The site considered here posed a problem of mixed chemistry. An antibody loop had to satisfy the backbone hydrogen-bonding groups of an exposed strand, cover the aliphatic and aromatic side chains around it, and accommodate charged residues at the margins. The target was UDP-2,4-diacetamido-2,4,6-trideoxy-beta-L-altropyranose hydrolase from Arcobacteraceae, possibly a single domain of it, and the binder was a nanobody. Every structure and outcome below was computed, and none rests on a binding measurement.

Target sequence: MKKILFRCDSSSTIGLGHVKRCLVLAKRLEEQNKDLHIAFSTLDLKGNINQEILKNGFVIYFLKDTNVNFLNDILKKQGIDFLIIDSYDIDDVFEKNIK

Starting nanobody: QVQLQESGGGLVQAGGSLRLSCTVSGRTRSILVMGWFRQAAGKGREFVAAMDLLSGSTYHTDSVKGRFTISKDSAKNTMYLQMNSLKPEDTAVYYCAHSRILFEGDFGLDLFNWGQGTQVTVSS

In silico complex, binder last:
């Protein structure tokens, strides 16, 4: 079973596009392969659409801040196969193969 | 939806051991965290222990560290709480719980959905 973690945020300032794009991709991946575990990692920012992630049946690791320590712990301990980042600061969606 | 069924509660003498079970059925994709809360008579519900089901990472409240161990049997879809060195202050209704969400270090009551609870009574 492949484990995929999406790292994306939404807010009134960041906008909603990062999460919306990640949701489209997550749903397509789930349609194509039922052996996936898909989780999202997000900040809990004002004006976010994180509830749309939950409505689509996905699970969320909520981050306290942009400090990478908690996210790195998740990546190391969880056996995440793919990290997908869609971030204002990183530009563009890209796939990170952790193994 | 997700359904929880607790079992294993009962009466035990101080210093004894008890193992609680929580059988899970339904849509497991909707579960990130499973765990246990407890409520002593006349008190609020408090966090006891939890497991992140993707990583296997475990969390315990300080008063049970070293005495309680959370584990799972994936073949039986069952989570366990092994309670050793029980004390009278561990007397409570114990609730199995699940959440789609994990905040680091935050096991707020509003984040979880619970089972019916099972009584644990530790006699002196």
């Amino acid at each position: 079973m492949k484990k995929i973690l999406f790292r994306c945020d939404s807010s009134s300032t960041i906008g909603l596009g990062h999460v919306k794009r990640c949701l489209v991709l997550a749903k397509r991946l789930e349609e194509q392969n039922k052996d996936l575990h898909i989780a999202f990692s997000t900040l809990d920012l004002k004006g976010n659409i994180n509830q749309e992630i939950l409505k689509n049946g996905f699970v969320i690791y909520f981050l306290k801040d942009t400090n990478v320590n908690f996210l790195n712990d998740i990546l190391k301990k969880q056996g995440i196969d793919f990290l997908i980042i869609d971030s204002y600061d990183i530009d563009d969606v890209f796939e990170k193969n952790i193994k | 939806q997700v359904q929880l069924q607790e079992s294993g509660g009962g009466l035990v003498q101080a210093g004894g051991s008890l193992r609680l079970s929580c059988t899970v059925s339904g849509r497991t994709r909707s579960i990130l965290v499973m765990g246990w809360f407890r409520q002593a008579a006349g008190k609020g519900r408090e966090f006891v222990a939890a497991m992140d089901l993707l990583s296997g990472s475990t969390y315990h409240t300080d008063s049970v560290k070293g005495r309680f161990t959370i584990s799972k049997d994936s073949a039986k879809n069952t989570m366990y709480l092994q309670m050793n060195s029980l004390k009278p202050e561990d007397t409570a209704v114990y609730y199995c719980a699940h959440s789609r969400i994990l905040f680091e270090g935050d096991f707020g009551l509003d984040l979880f959905n619970w089972g019916q609870g099972t009584q644990v009574t530790v006699s002196s």

Residues are numbered sequentially along each chain, without an antibody numbering scheme. In the starting model, the binder's CDR3 paired its backbone with target I60 and F62, while CDR1 and CDR2 met the neighbouring surface, including target E30, V59 and Y61. Each variant carried one binder mutation and was compared with the incumbent, the best design up to that point.

## Variant 1: I31F

The CDR1 mutation I31F scored far below the starting design. Isoleucine had only grazed target V59, and with phenylalanine the complex could not be modelled with confidence. So marginal a contact hardly explained the loss; I31 may instead have helped to shape its own loop.

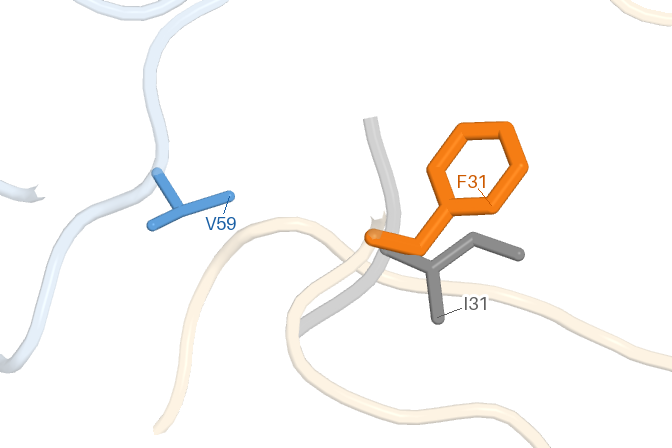
I31F beside target V59, with the old side chain in gray, the new one in orange and target residues in blue. Dashes in these pictures mark polar contacts in a single prediction; the description keeps to bonds found in a majority of the models.

## Variant 2: F103R

In CDR3, F103R was predicted to be neutral. Arginine kept the packing that phenylalanine had made against target F62 and added a salt bridge to target D44, but binder E104 lost contact with target F70. Gain and loss may have cancelled, and the incumbent stood.

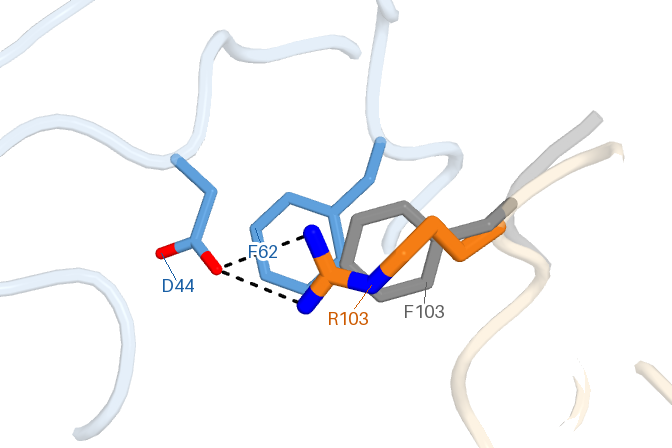
F103R with target D44 and F62.

## Variant 3: L102V

L102V was inferior by the score. This CDR3 leucine had formed backbone hydrogen bonds with target I60 and F62 while lying against Y61, whereas the valine variant had no reliable placement. Valine offers the same backbone groups, so its shorter reach was a plausible cause.

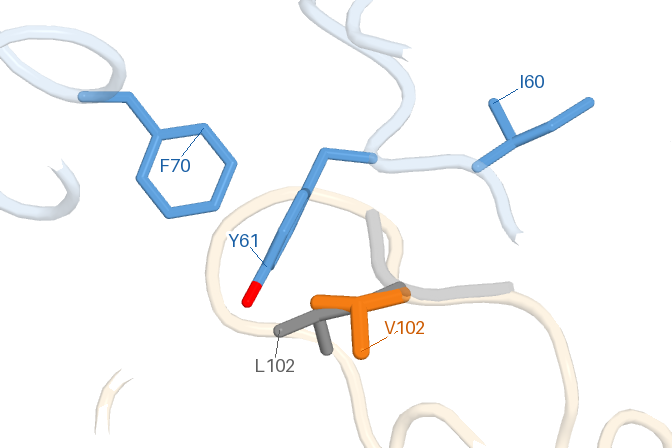
L102V with target I60, Y61 and F70.

## Variant 4: R29S

R29S, in CDR1, was predicted to be strongly deleterious. Arginine had formed a salt bridge with the target's helical E30, and had both packed against target G57 and hydrogen-bonded to its backbone. Serine lacks the charge and length to span these partners, which probably explains why no convincing complex emerged.

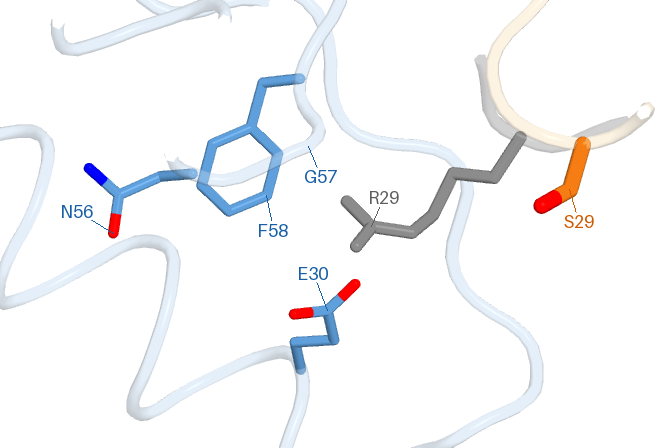
R29S with target E30, N56, G57 and F58.

## Variant 5: G105D

G105D scored above the starting design and became the incumbent. Neither glycine nor aspartate held a steady target contact from this CDR3 position. The gains lay elsewhere: binder L54 packed against target I80, binder S57 hydrogen-bonded to target K77, and binder R100 met target V59. Replacing a flexible glycine may have restrained the loop, although the contacts did not establish this.

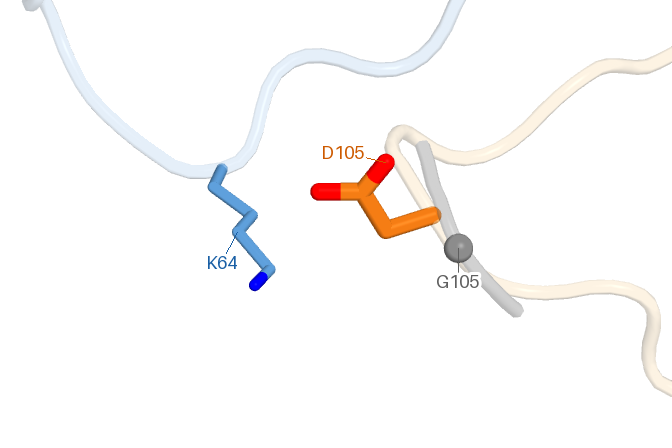
G105D near target K64.

## Variant 6: I101W

On the new G105D background, I101W was markedly inferior by the score. The CDR3 isoleucine had rested against target L54 and F62, and tryptophan left the binding mode uncertain. Its large, rigid indole was probably too bulky for this hydrophobic patch.

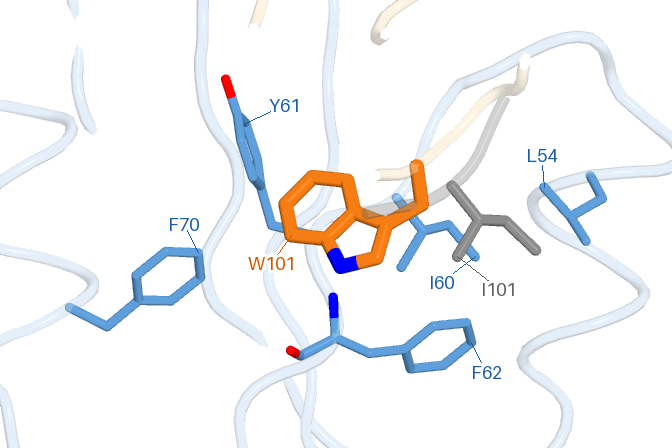
I101W laid onto the earlier design's pose, with target L54, I60, Y61, F62 and F70.

## Variant 7: I101P

Proline at the same position, I101P, also scored far below the incumbent. No dependable model replaced the isoleucine's packing on target L54 and F62. Proline restricts the backbone and may have distorted the segment paired with the target strand. Together, the two variants suggested that hydrophobicity without the appropriate shape was insufficient.

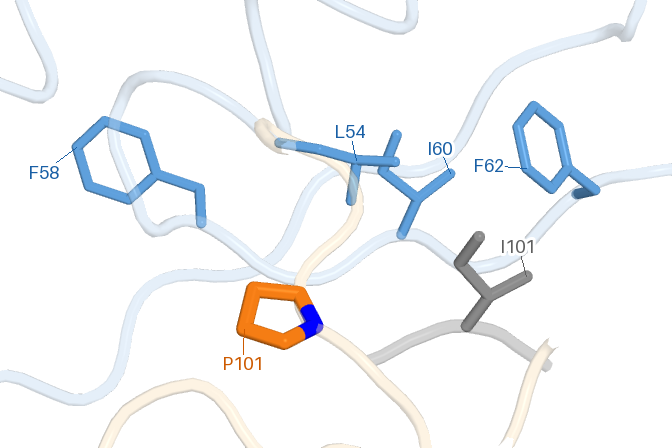
I101P laid onto the earlier design's pose, with target L54, F58, I60 and F62.

## Variant 8: L53F

The predicted effect of L53F, in CDR2, was negligible, and it was not retained. Leucine had scarcely reached target K3, and phenylalanine found no lasting partner. The hydrogen bond from binder S57 to target K77 disappeared without evident cost, suggesting that it contributed little.

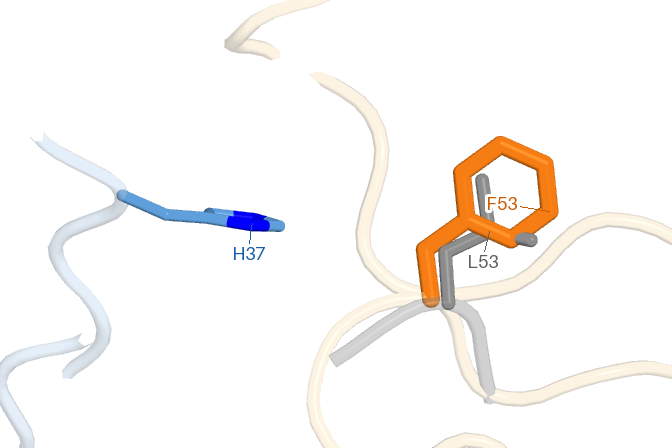
L53F near target H37.

## Variant 9: I31L

Although conservative, I31L was predicted to be severely deleterious. Isoleucine had made only glancing contact with target H37 and V59, yet its isomer yielded no trustworthy complex. Leucine and phenylalanine both lack branching at the beta carbon, so CDR1 may have depended on that shape.

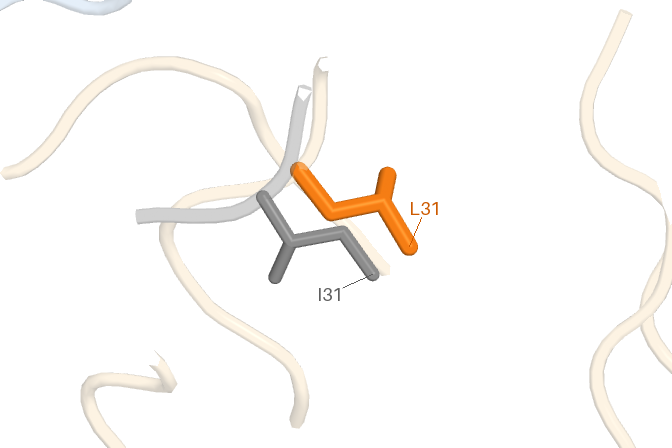
I31L, with no target residue close enough to be drawn.

## Variant 10: E104Y

E104Y scored well below the incumbent, by a large margin. The CDR3 glutamate had hydrogen-bonded to the backbone of target K64 and packed against K64 and F70; with tyrosine, the docking was unresolved. A slender acidic side chain presumably suited this lysine-bearing loop better than a neutral ring did.

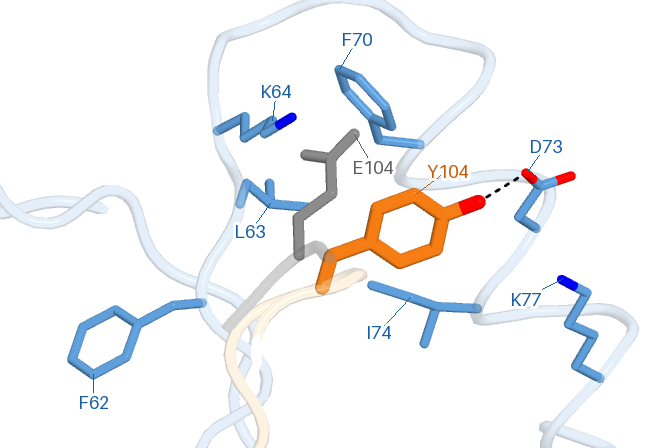
E104Y with target F62, L63, K64, F70, D73, I74 and K77.

## Variant 11: L32I

By the score, L32I was greatly inferior. The CDR1 leucine had covered target V59 and Y61, which project from the same face of the strand, and the isoleucine variant could not be placed confidently. Moving the branch toward the backbone may have spoiled the fit or disturbed the loop.

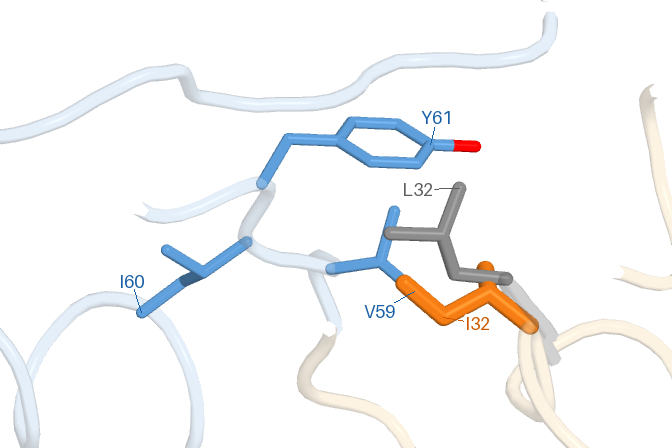
L32I with target V59, I60 and Y61.

## Variant 12: L102F

L102F scored about level with the incumbent and was set aside. Phenylalanine preserved the backbone pairing with target I60 and F62 and the packing on Y61, but not the contact that leucine now made with F70. Binder R27 gained a salt bridge to target E30, and the backbones of binder I31 and L53 bonded to target H37 and K3, respectively. Against this, binder R29 and E104 lost hydrogen bonds to the target backbone, and binder L54 stopped packing on K3. The exchange appeared roughly even.

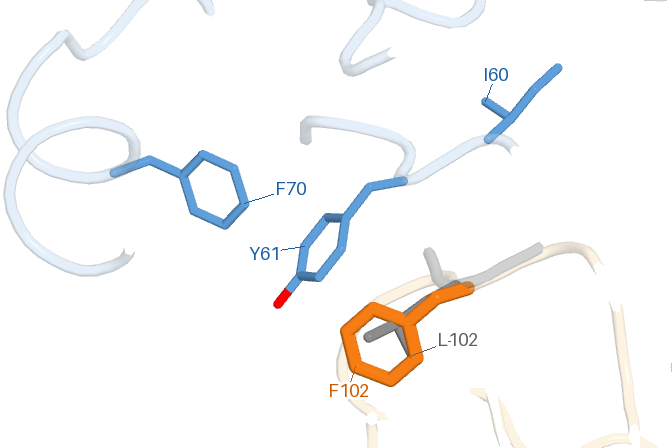
L102F with target I60, Y61 and F70.

## Variant 13: R100Q

R100Q was predicted to be beneficial and joined G105D in the incumbent. Glutamine kept the CDR3 arginine's packing on target L54 and V59, its hydrogen bond to the L54 backbone and its pairing with I60, and added a hydrogen bond to the backbone of target F58. A compact amide, able both to donate and to accept, plausibly suited the exposed backbone where the helix ends.

Elsewhere, binder S30 met target G57, binder D52 bonded to target Q78, and binder E104 exchanged its hydrogen bond to the K64 backbone for a salt bridge with that lysine. Contacts with target I80 and K77 were lost.

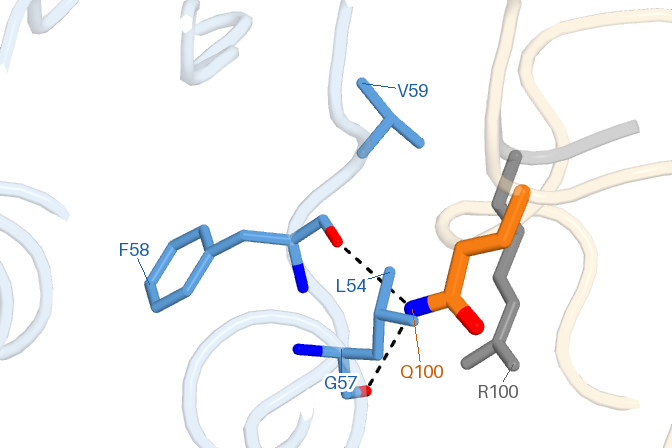
R100Q with target L54, G57, F58 and V59.

## Variant 14: R27K

R27K proved neutral in the prediction, leaving the incumbent unchanged. The CDR1 arginine had merely brushed target K55, and lysine made no persistent contact. The two basic residues seemed interchangeable at this peripheral position.

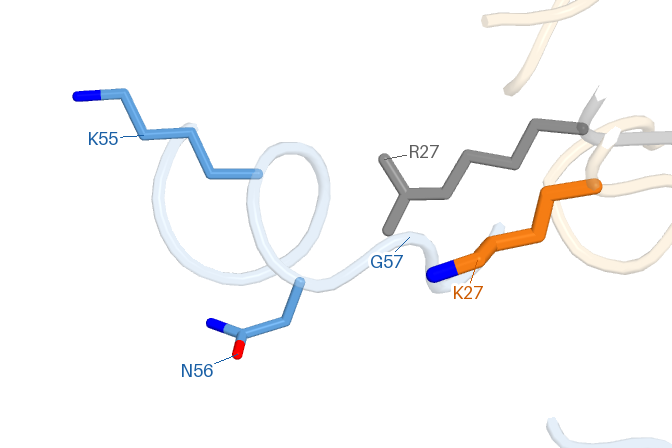
R27K with target K55, N56 and G57.

## Variant 15: R27L

R27L scored below the incumbent. Like lysine, leucine did not engage the target, but here binder S30 also lost a hydrogen bond to the backbone of target G57. A long, charged residue may therefore have supported the neighbouring loop better than a hydrophobic one.

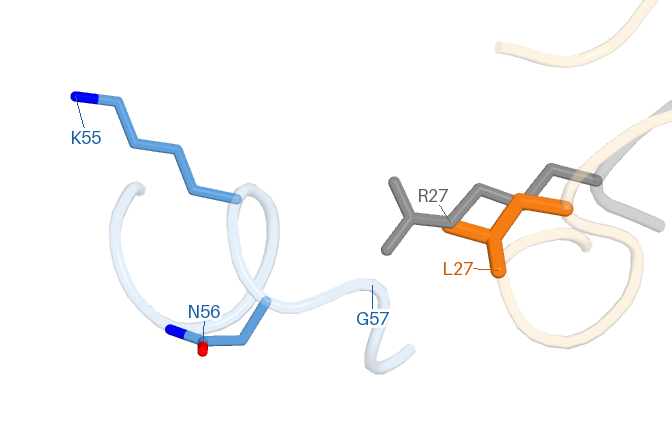
R27L with target K55, N56 and G57.

## Variant 16: L102R

L102R was superior by the score and was carried forward with G105D and R100Q. Arginine maintained the backbone pairing with target I60 and F62, and packed on both Y61 and F70, whereas leucine on this background reached only Y61. Its long aliphatic stem and flat guanidinium group are well suited to aromatic surfaces.

Binder E104 extended the backbone pairing with target F62 and regained its hydrogen bond to the K64 backbone. The variant prevailed even though E104 lost its salt bridge and approached the like charge of target D65, and binder D52 released target Q78.

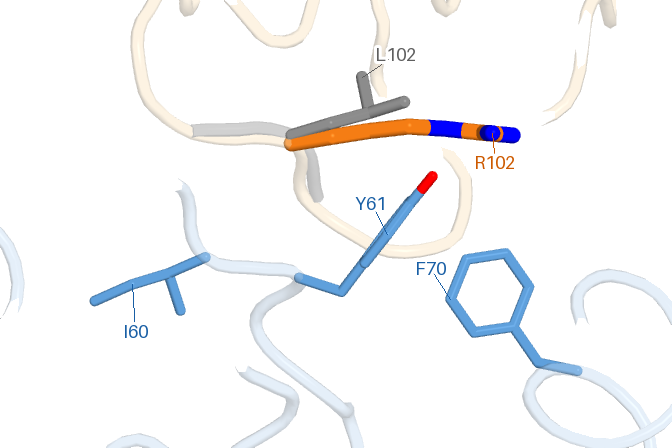
L102R with target I60, Y61 and F70.

## Variant 17: L32I

Repeated on this background, L32I was again predicted to be strongly deleterious. This time isoleucine could be seen packing on target V59 and Y61, as leucine had. However, binder R29 lost its packing on target G57 and its hydrogen bonds to the N56 and G57 backbone. A new salt bridge from binder R27 to target E30 did not compensate, and the damage may thus have arisen through a shift of CDR1.

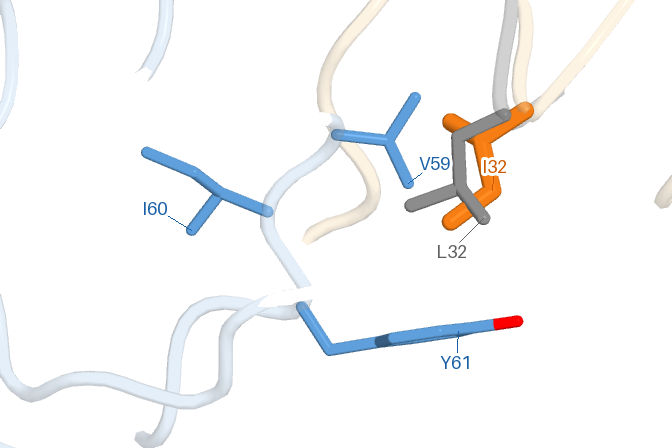
L32I with target V59, I60 and Y61.

## Variant 18: R102V

R102V scored far below the incumbent. Valine retained the backbone pairing and the contact with target Y61 but fell short of F70. Binder E104 lost its pairing with target F62, and binder D105 its packing on target K64; a new hydrogen bond from binder S55 to target Q78 and relief of the repulsion near D65 were insufficient. Because phenylalanine had been tolerated without touching F70, valine's short, beta-branched shape probably mattered beyond that contact alone.

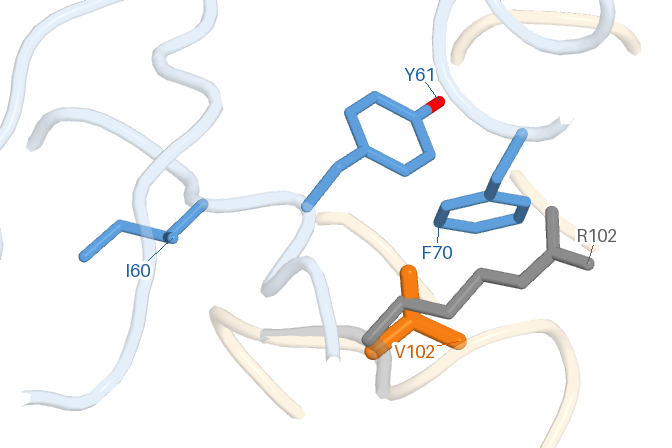
R102V with target I60, Y61 and F70.

## The resulting design and the demands of the site

The best design combined R100Q, L102R and G105D, all in CDR3. It scored far above the starting nanobody, although its interface was predicted with only moderate confidence. In this model, binder D105 packed against target K64 and formed a salt bridge with it.

Final nanobody: QVQLQESGGGLVQAGGSLRLSCTVSGRTRSILVMGWFRQAAGKGREFVAAMDLLSGSTYHTDSVKGRFTISKDSAKNTMYLQMNSLKPEDTAVYYCAHSQIRFEDDFGLDLFNWGQGTQVTVSS

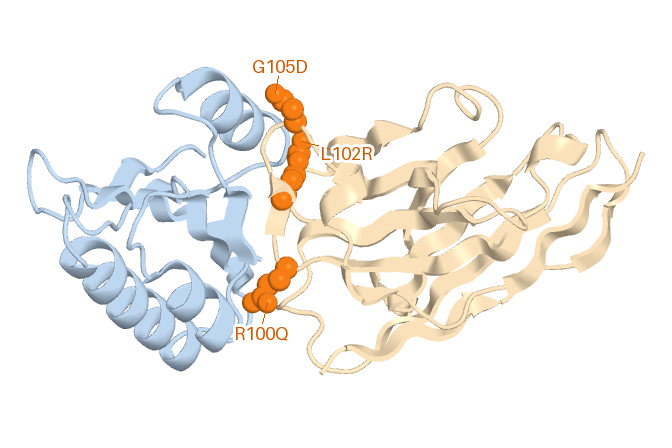
The final complex, with the target in pale blue, the binder in pale orange and the side chains that differ from the start as orange spheres.

The predictions favored a CDR3 paired backbone to backbone with target I60 and F62. Along that segment of the binder, they preferred glutamine at 100 for the target backbone at L54 and F58, isoleucine at 101 against target L54 and F62, and arginine at 102 across target Y61 and F70. Acidic residues at 104 and 105 suited the region around target K64. In CDR1, the models favored arginine at 29 for target E30 and G57, isoleucine at 31, and leucine at 32 over target V59 and Y61.

Binder positions 53 and 103 tolerated the substitutions tried, and 27 accepted either basic residue. The changes to avoid, on these predictions, were tryptophan or proline at 101, valine at 102, tyrosine at 104, serine at 29, leucine at 27, and reshaping of the side chains at 31 and 32, where even an exchange between leucine and isoleucine carried a large computed penalty.